# Reading an antibody interface with a DUF1844 protein, change by change

The starting design was an antibody Fv modelled against a bacterial DUF1844 domain-containing protein, where it sat across a helical surface and an adjoining loop.

Target sequence: MSDKQPQMDLFQGLIVSLAAGVMQHLGKTLNPVTNKVEKNLPAAQATIDMLDMLAEKTKGNLSASEEKLLKGVLAELKLNYVETLNEKGASDDEPEAPKADASTESAD

Starting design: VH: QVQLQQSGPRLVRPSQTLSLTCAISGDSIDRFFIAWSWIRQSPSRGLEWLGRTYGFFSGLNDYAVSVKSRITVNPDTSRNQFTLQLNSVTPEDTALYYCARGLGGSTLLGLAYWGQGTLVTVSS VL: QSALTQPASVSGSPGQSITISCTGTSSEVVVLELVSWYQQHPDKAPKVLLYDVSKRPSGVSSRFSGSKSGNTASLTISGLQAEDQADYHCSSIASGNIRVFGGGTKLTVL

The predicted pose of the binder on its target:
Amino acid sequence: MSDKQPQMDLFQGLIVSLAAGVMQHLGKTLNPVTNKVEKNLPAAQATIDMLDMLAEKTKGNLSASEEKLLKGVLAELKLNYVETLNEKGASDDEPEAPKADASTESAD
Amino acid sequence: QVQLQQSGPRLVRPSQTLSLTCAISGDSIDRFFIAWSWIRQSPSRGLEWLGRTYGFFSGLNDYAVSVKSRITVNPDTSRNQFTLQLNSVTPEDTALYYCARGLGGSTLLGLAYWGQGTLVTVSS
Amino acid sequence: QSALTQPASVSGSPGQSITISCTGTSSEVVVLELVSWYQQHPDKAPKVLLYDVSKRPSGVSSRFSGSKSGNTASLTISGLQAEDQADYHCSSIASGNIRVFGGGTKLTVL
């Protein structure tokens, strides 16, 4: 990393900050102030709407890396928002713990 | 089914960099809400979580305080794998190293998928 | 000092129930609602038994149950079997979204 880089890309920092907020509102990380799980689906939706607004208002003005991040973040957040709405939480849809990875083939 | 396959050198000299790779099959490294972790185990310290990467958010990694100054975890989306680099190793870094993926949907859930383990010895 | 404290060992006879504790320490705030438990047989990777205190992944026996009260989470194994002889680890999330493990508990089936 060069010392000639005077500041971080502020747009990417904003997108990451907003995405982290949605993750917290979906119960995927702890609230960084309270250190508790605090779901708030209306706030998650509002923040996703802000990211949609940013995508529209910045159209044609982003670097390739900025555009890739924003599009990827939006797609993933929207999918996970819908998944969180549809059931009791993503953990209920998880497959069983792996059992067979090392037991059968290594036994001679 | 998700499987994690580890590779890397098993002997490392003091002051060198320990490097391990975890290859993923049955899943994709760049899923947004899935974190990919490294854990080590030694008789003196038990299980010790070292850090995580979020595949497409390589800048959001979290690291344990004990190794934060020396550790890097990197995703490699083109090869569907992630790596551990631990710099400036000492004999106290001798341990059985595991990679793991959490239960889906949150970084807060338990670690459900584990690699086979790699015993790394740090010795001169 | 570990943020989560477990007894070093516990023992029981086949058919009995045993409980392993996992207690948060004063050195670090841990979120006990997020405790997960792992079973580890010799020379094997840990296997998740429970997450979110009491939830069982598919394929885990209902003989394994979890609870919490105050600053302590507990794993209970009912109908103890010889195959349950293993190390048991608790884990949770601490401040800064950092994962921590307890020191582990060796269960001996007599």

Every statement about binding here rests on a computed assessment of a computed structure, and nothing was measured. Antibody residues carry HC (heavy chain) or LC (light chain), while unprefixed residues are the target's. Numbering runs sequentially along each chain.

On the helices, HC Phe32 lay against Glu76, HC Phe33 against Met23 and Leu77, and HC Phe57 and HC Leu60 against Val16. At the loop, HC Ser106 and HC Thr107 hydrogen-bonded to the Lys28 backbone, while HC Leu108, LC Val31, LC Ile93 and LC Asn97 gathered around Leu30.

## 1. HC S106F

HC S106F was expected to reduce affinity relative to the starting baseline. This CDR-H3 serine had rested on Lys28 and bonded to its backbone. With phenylalanine, no reliable binding arrangement emerged, perhaps because the ring needs more room and cannot replace the hydroxyl's bond.

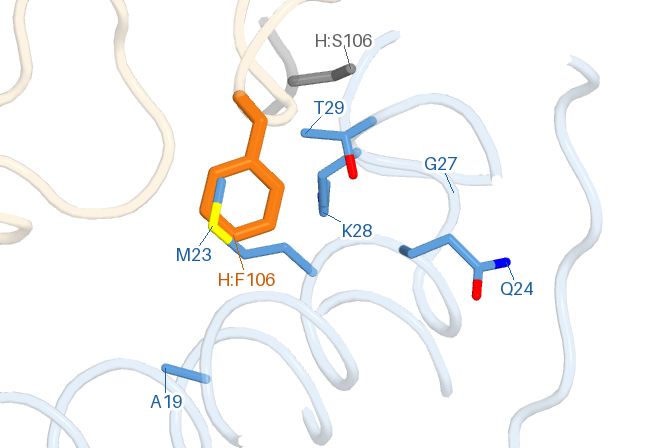
HC S106F is overlaid on the earlier pose near Met23 and Lys28, with the old side chain gray, the new one orange and target residues blue. In every panel, a dashed line is a polar contact in that particular model; some don't hold up in repeat predictions, and the text doesn't count them.

## 2. HC L108P

HC L108P scored below the baseline. The leucine had spanned Lys28, Thr29 and Leu30, whereas the proline design could not be placed with confidence. Proline has less reach and constrains the backbone, either of which could have spoiled the fit of CDR-H3.

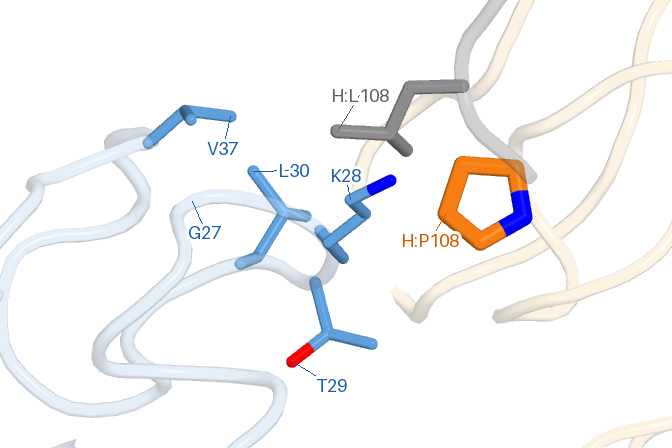
HC L108P is shown beside Lys28, Thr29 and Leu30.

## 3. LC Y51V

LC Y51V gave a poorer predicted binder. This framework tyrosine had no consistent contact with the target, yet replacing it left the docking uncertain. The contacts did not explain the loss.

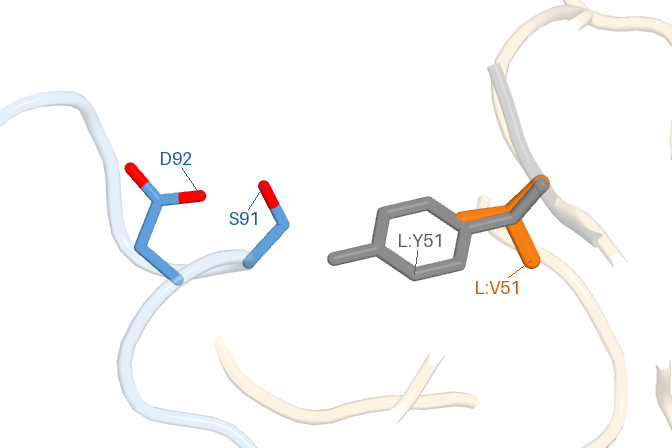
LC Y51V is superimposed on the earlier pose, with target Ser91 and Asp92.

## 4. HC L60W

HC L60W was expected to enhance affinity greatly, and it became the baseline. In CDR-H2, leucine had touched Val16, while tryptophan also covered Ala20, a helical turn away. The antibody shifted, bringing HC Phe33 and HC Thr107 against Thr29 and letting the LC Gly96 backbone bond to Asn35. The gain may have come from this resettling as much as from the ring's hydrophobic contact.

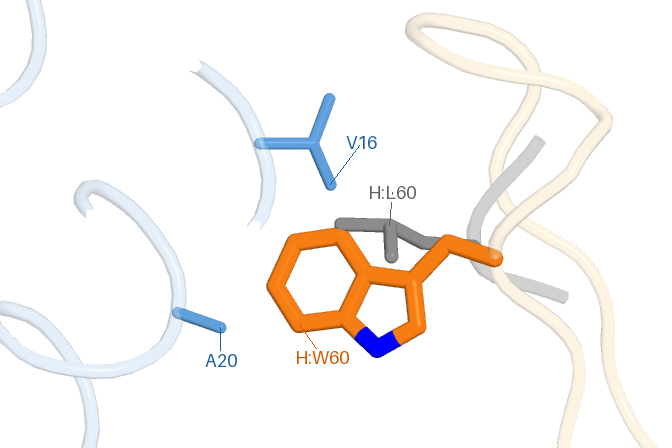
HC L60W appears with Val16 and Ala20.

## 5. LC A94Y

With LC A94Y, the design scored far below the baseline. The CDR-L3 alanine had only grazed Leu30, and tyrosine found no lasting partner. The complex rearranged, with HC Phe32 leaving Met23 and Leu77 for Val73. The added bulk may have disturbed the interface indirectly.

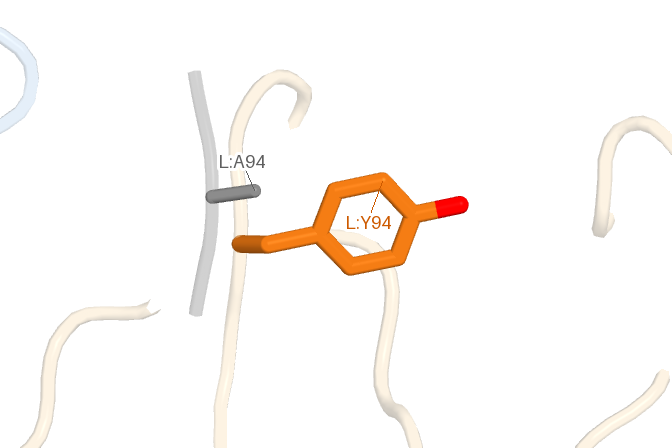
LC A94Y is shown with no target residue near enough to draw.

## 6. HC F57L

The HC F57L design was expected to be a much weaker binder. Both side chains met Val16 from CDR-H2, so the local contact offered no explanation. Elsewhere, HC Phe56 lost Leu69, HC Phe32 lost Met23 and HC Phe33 lost Thr29, suggesting that leucine's shape seated the surrounding rings less well.

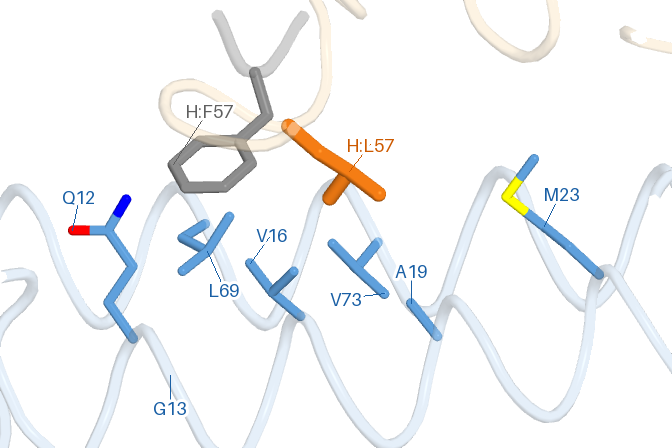
HC F57L is drawn among Gln12, Val16, Leu69 and Val73.

## 7. HC T107F and HC L108S

Together, HC T107F and HC L108S were expected to reduce affinity sharply. The threonine had bonded to the Lys28 backbone and the leucine had covered Lys28 through Leu30, but the new pair yielded no dependable complex. Added bulk, lost hydrophobic surface or both could have been responsible.

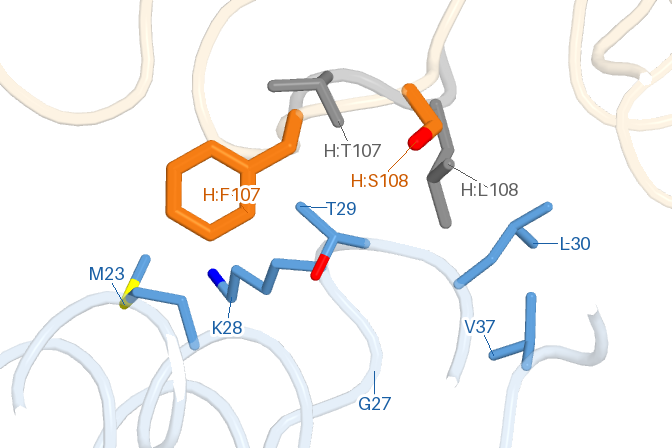
HC T107F and HC L108S are overlaid on the earlier pose beside Lys28, Thr29 and Leu30.

## 8. HC F56V

HC F56V made a far poorer predicted binder. The CDR-H2 ring had lain on Leu69 and Val73, whereas valine kept no steady contact and the antibody moved. Valine was probably too short to reach this hydrophobic stretch of helix.

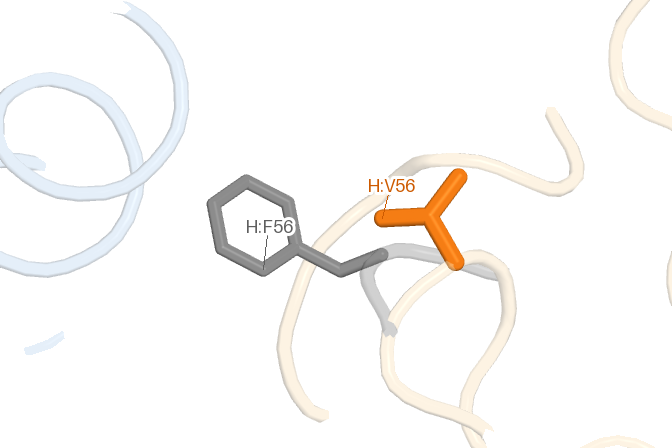
HC F56V is shown with the old binder laid onto the new pose and no target residue within drawing range.

## 9. HC L108E and LC A94W

The pairing of HC L108E with LC A94W scored far below the baseline. Both original residues had bordered Leu30, the alanine only lightly, and the new design had no convincing placement. A charge on a hydrophobic contact and a large ring in a small residue's place were both plausible causes, which this design could not separate.

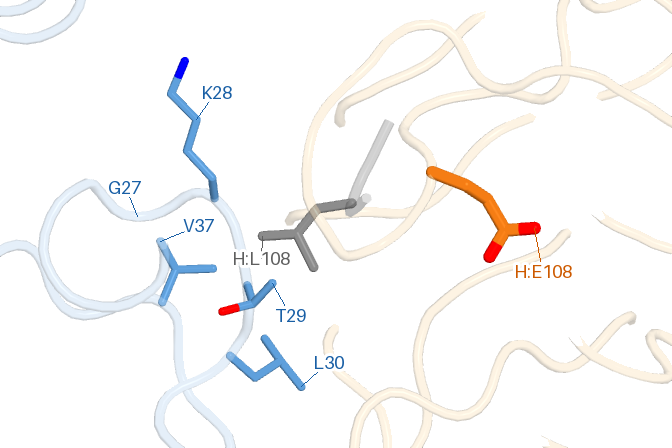
HC L108E is superimposed on the earlier pose near Lys28, Thr29 and Leu30.

## 10. HC F32S

HC F32S was expected to reduce affinity substantially. In CDR-H1, phenylalanine had bridged Met23, Glu76 and Leu77, of which serine retained only Glu76. The accompanying shift also broke the bond from LC Gly96 to Asn35. A small polar residue apparently could not supply the ring's broad packing surface.

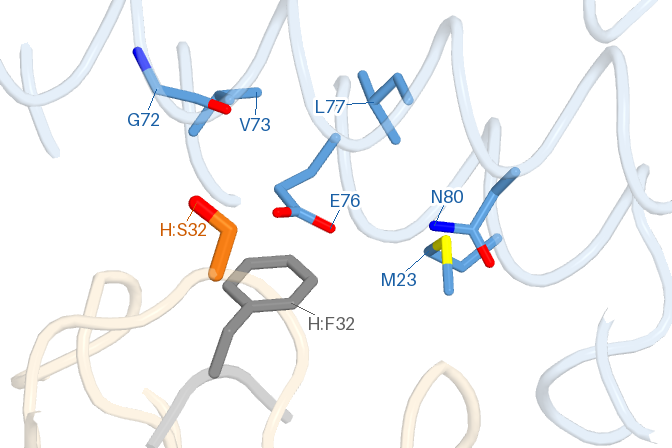
HC F32S appears with Met23, Glu76 and Leu77.

## 11. HC G105N

HC G105N produced a better predicted binder and joined HC L60W in the baseline. Glycine had merely brushed Met23 and Lys28. In an adjusted pose, asparagine hydrogen-bonded to Lys28 and Asn80, plausibly helping CDR-H3 hold the target's loop and helix together.

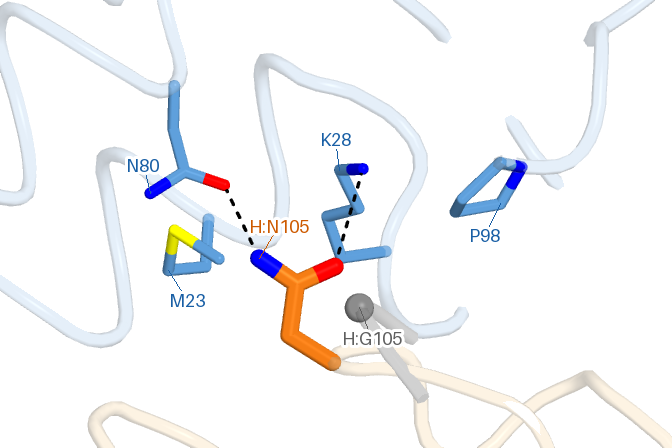
HC G105N is shown near Met23, Lys28 and Asn80, with the old binder laid onto the new pose.

## 12. LC N97H

A much weaker binder was expected from LC N97H. Histidine touched Thr29 and Leu30 but lacked the CDR-L3 asparagine's bond to the Leu30 backbone. HC Thr107 also lost its side-chain bond to Lys28 as the antibody shifted. The amide's geometry seemed to suit this loop better than a ring did.

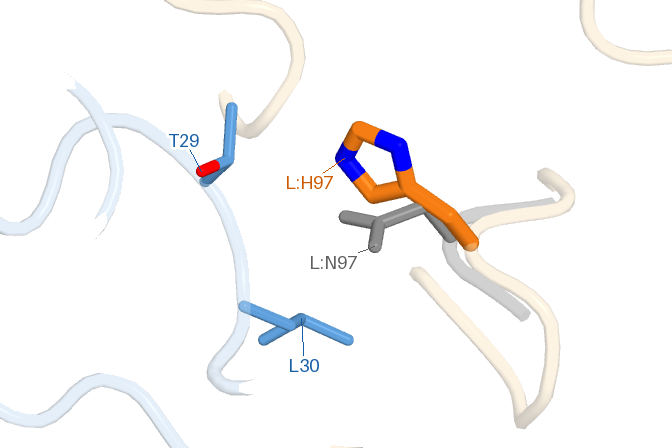
LC N97H is drawn beside Thr29 and Leu30, with the old binder overlaid on the new pose.

## 13. HC W60V

HC W60V scored about level with the baseline, which kept its tryptophan. Valine only skimmed Val16 and Ala20, where the ring had packed, and the pose moved. The contacts did not explain this tolerance, but it showed that a large ring was dispensable in this background, despite its earlier advantage over leucine.

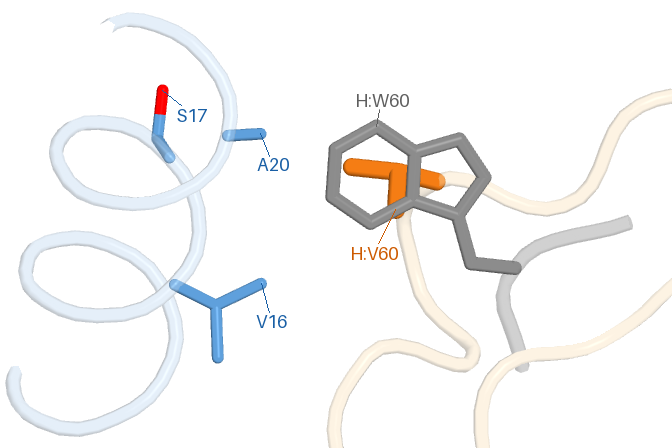
HC W60V is shown with Val16, Ser17 and Ala20.

## 14. HC N105S

HC N105S was expected to reduce affinity. Serine still bonded to Lys28 and Asn80, but HC Phe32 slid off Met23 and Leu77, and HC Phe33 left Lys28. The shorter side chain may have needed a less favorable pose to reach the same partners.

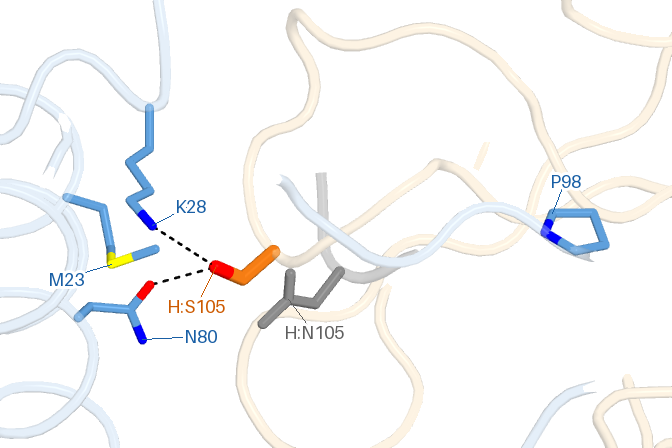
HC N105S appears beside Met23, Lys28 and Asn80.

## 15. HC L103W and HC L108W

Combining HC L103W with HC L108W gave a far poorer predicted binder. HC Leu103 had made no regular target contact, while HC Leu108 had lined the loop. With both enlarged, no trustworthy arrangement was found. Crowding in CDR-H3 was a possible cause, though neither change could be singled out.

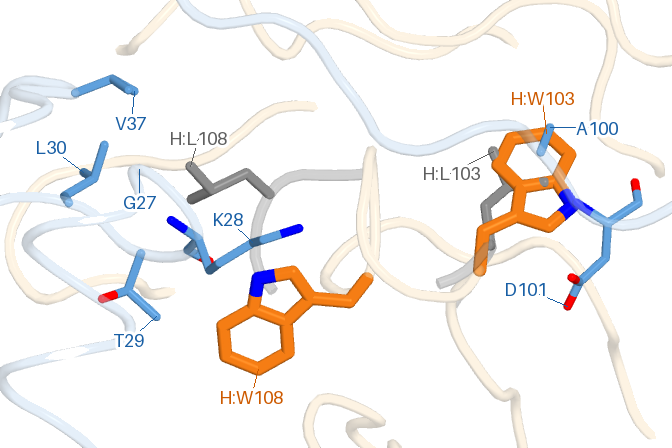
HC L103W and HC L108W are overlaid on the earlier pose, with target Lys28, Leu30, Ala100 and Asp101.

## 16. HC F57V and HC T107V

The design with HC F57V and HC T107V scored above the baseline and replaced it. HC Val57 met Gln12 and Leu69 as well as the phenylalanine's partner, Val16. HC Val107 gave up threonine's hydrogen bonds to Lys28 and made only glancing contact with the loop.

HC Phe33 gained Ala19 and Val73, while HC Phe32 gained Gly72 and left Met23 and Leu77. Closer packing on the helices may have outweighed the lost bonds, but similar ring movements had appeared in poorer designs. Neither change was tested alone, so the credit belonged to the pair.

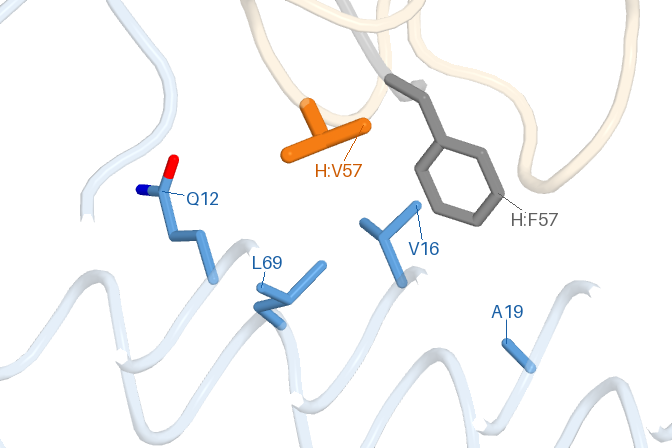
HC F57V is drawn with Gln12, Val16, Ala19 and Leu69.

## 17. HC F56Y and LC V31F

HC F56Y with LC V31F was expected to reduce affinity greatly. In CDR-L1, the new phenylalanine kept Leu30 and added Asn35. However, HC Tyr56 lost Val73 and scarcely reached Leu69, and HC Val57 parted from Gln12 and Leu69. A hydroxyl may have been unwelcome on that hydrophobic patch, although the LC change could also have contributed.

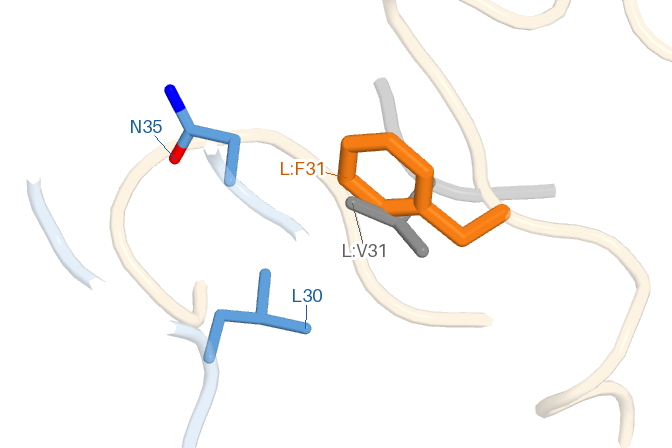
LC V31F is shown next to Leu30 and Asn35.

## What this target wants

Design 16 was the best overall and a far better predicted binder than the start, with a confidently modelled interface. It carried HC F57V, L60W, G105N and T107V.

Final design: VH: QVQLQQSGPRLVRPSQTLSLTCAISGDSIDRFFIAWSWIRQSPSRGLEWLGRTYGFVSGWNDYAVSVKSRITVNPDTSRNQFTLQLNSVTPEDTALYYCARGLGNSVLLGLAYWGQGTLVTVSS VL: QSALTQPASVSGSPGQSITISCTGTSSEVVVLELVSWYQQHPDKAPKVLLYDVSKRPSGVSSRFSGSKSGNTASLTISGLQAEDQADYHCSSIASGNIRVFGGGTKLTVL

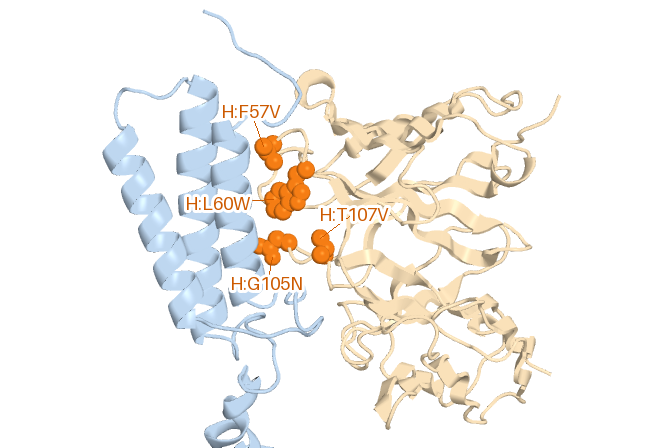
The final complex is shown with the target pale blue, the binder pale orange and side chains that differ from the start as orange spheres.

On the helices, the predictions favored a cluster of phenylalanines: HC Phe32 over Gly72, Val73 and Glu76, and HC Phe56 over Leu69 and Val73. HC Phe33 also packed broadly there, though it was never varied. Nearby, size alone was a poor guide. Valine suited HC position 57 when paired with HC Val107, tryptophan or valine served at HC position 60, and leucine fared poorly at both.

Around the loop, the predictions favored compact hydrogen-bonding residues: HC Asn105 linking Lys28 and Asn80, HC Ser106 on the Lys28 backbone and LC Asn97 on the Leu30 backbone. HC Leu108 provided hydrophobic cover, and every design that replaced it scored lower, although only proline was tried alone.

The changes to avoid, by these predictions, were shrinking HC Phe32 or HC Phe56, putting rings in place of HC Ser106, LC Ala94 or LC Asn97, and cutting framework LC Tyr51 down to valine.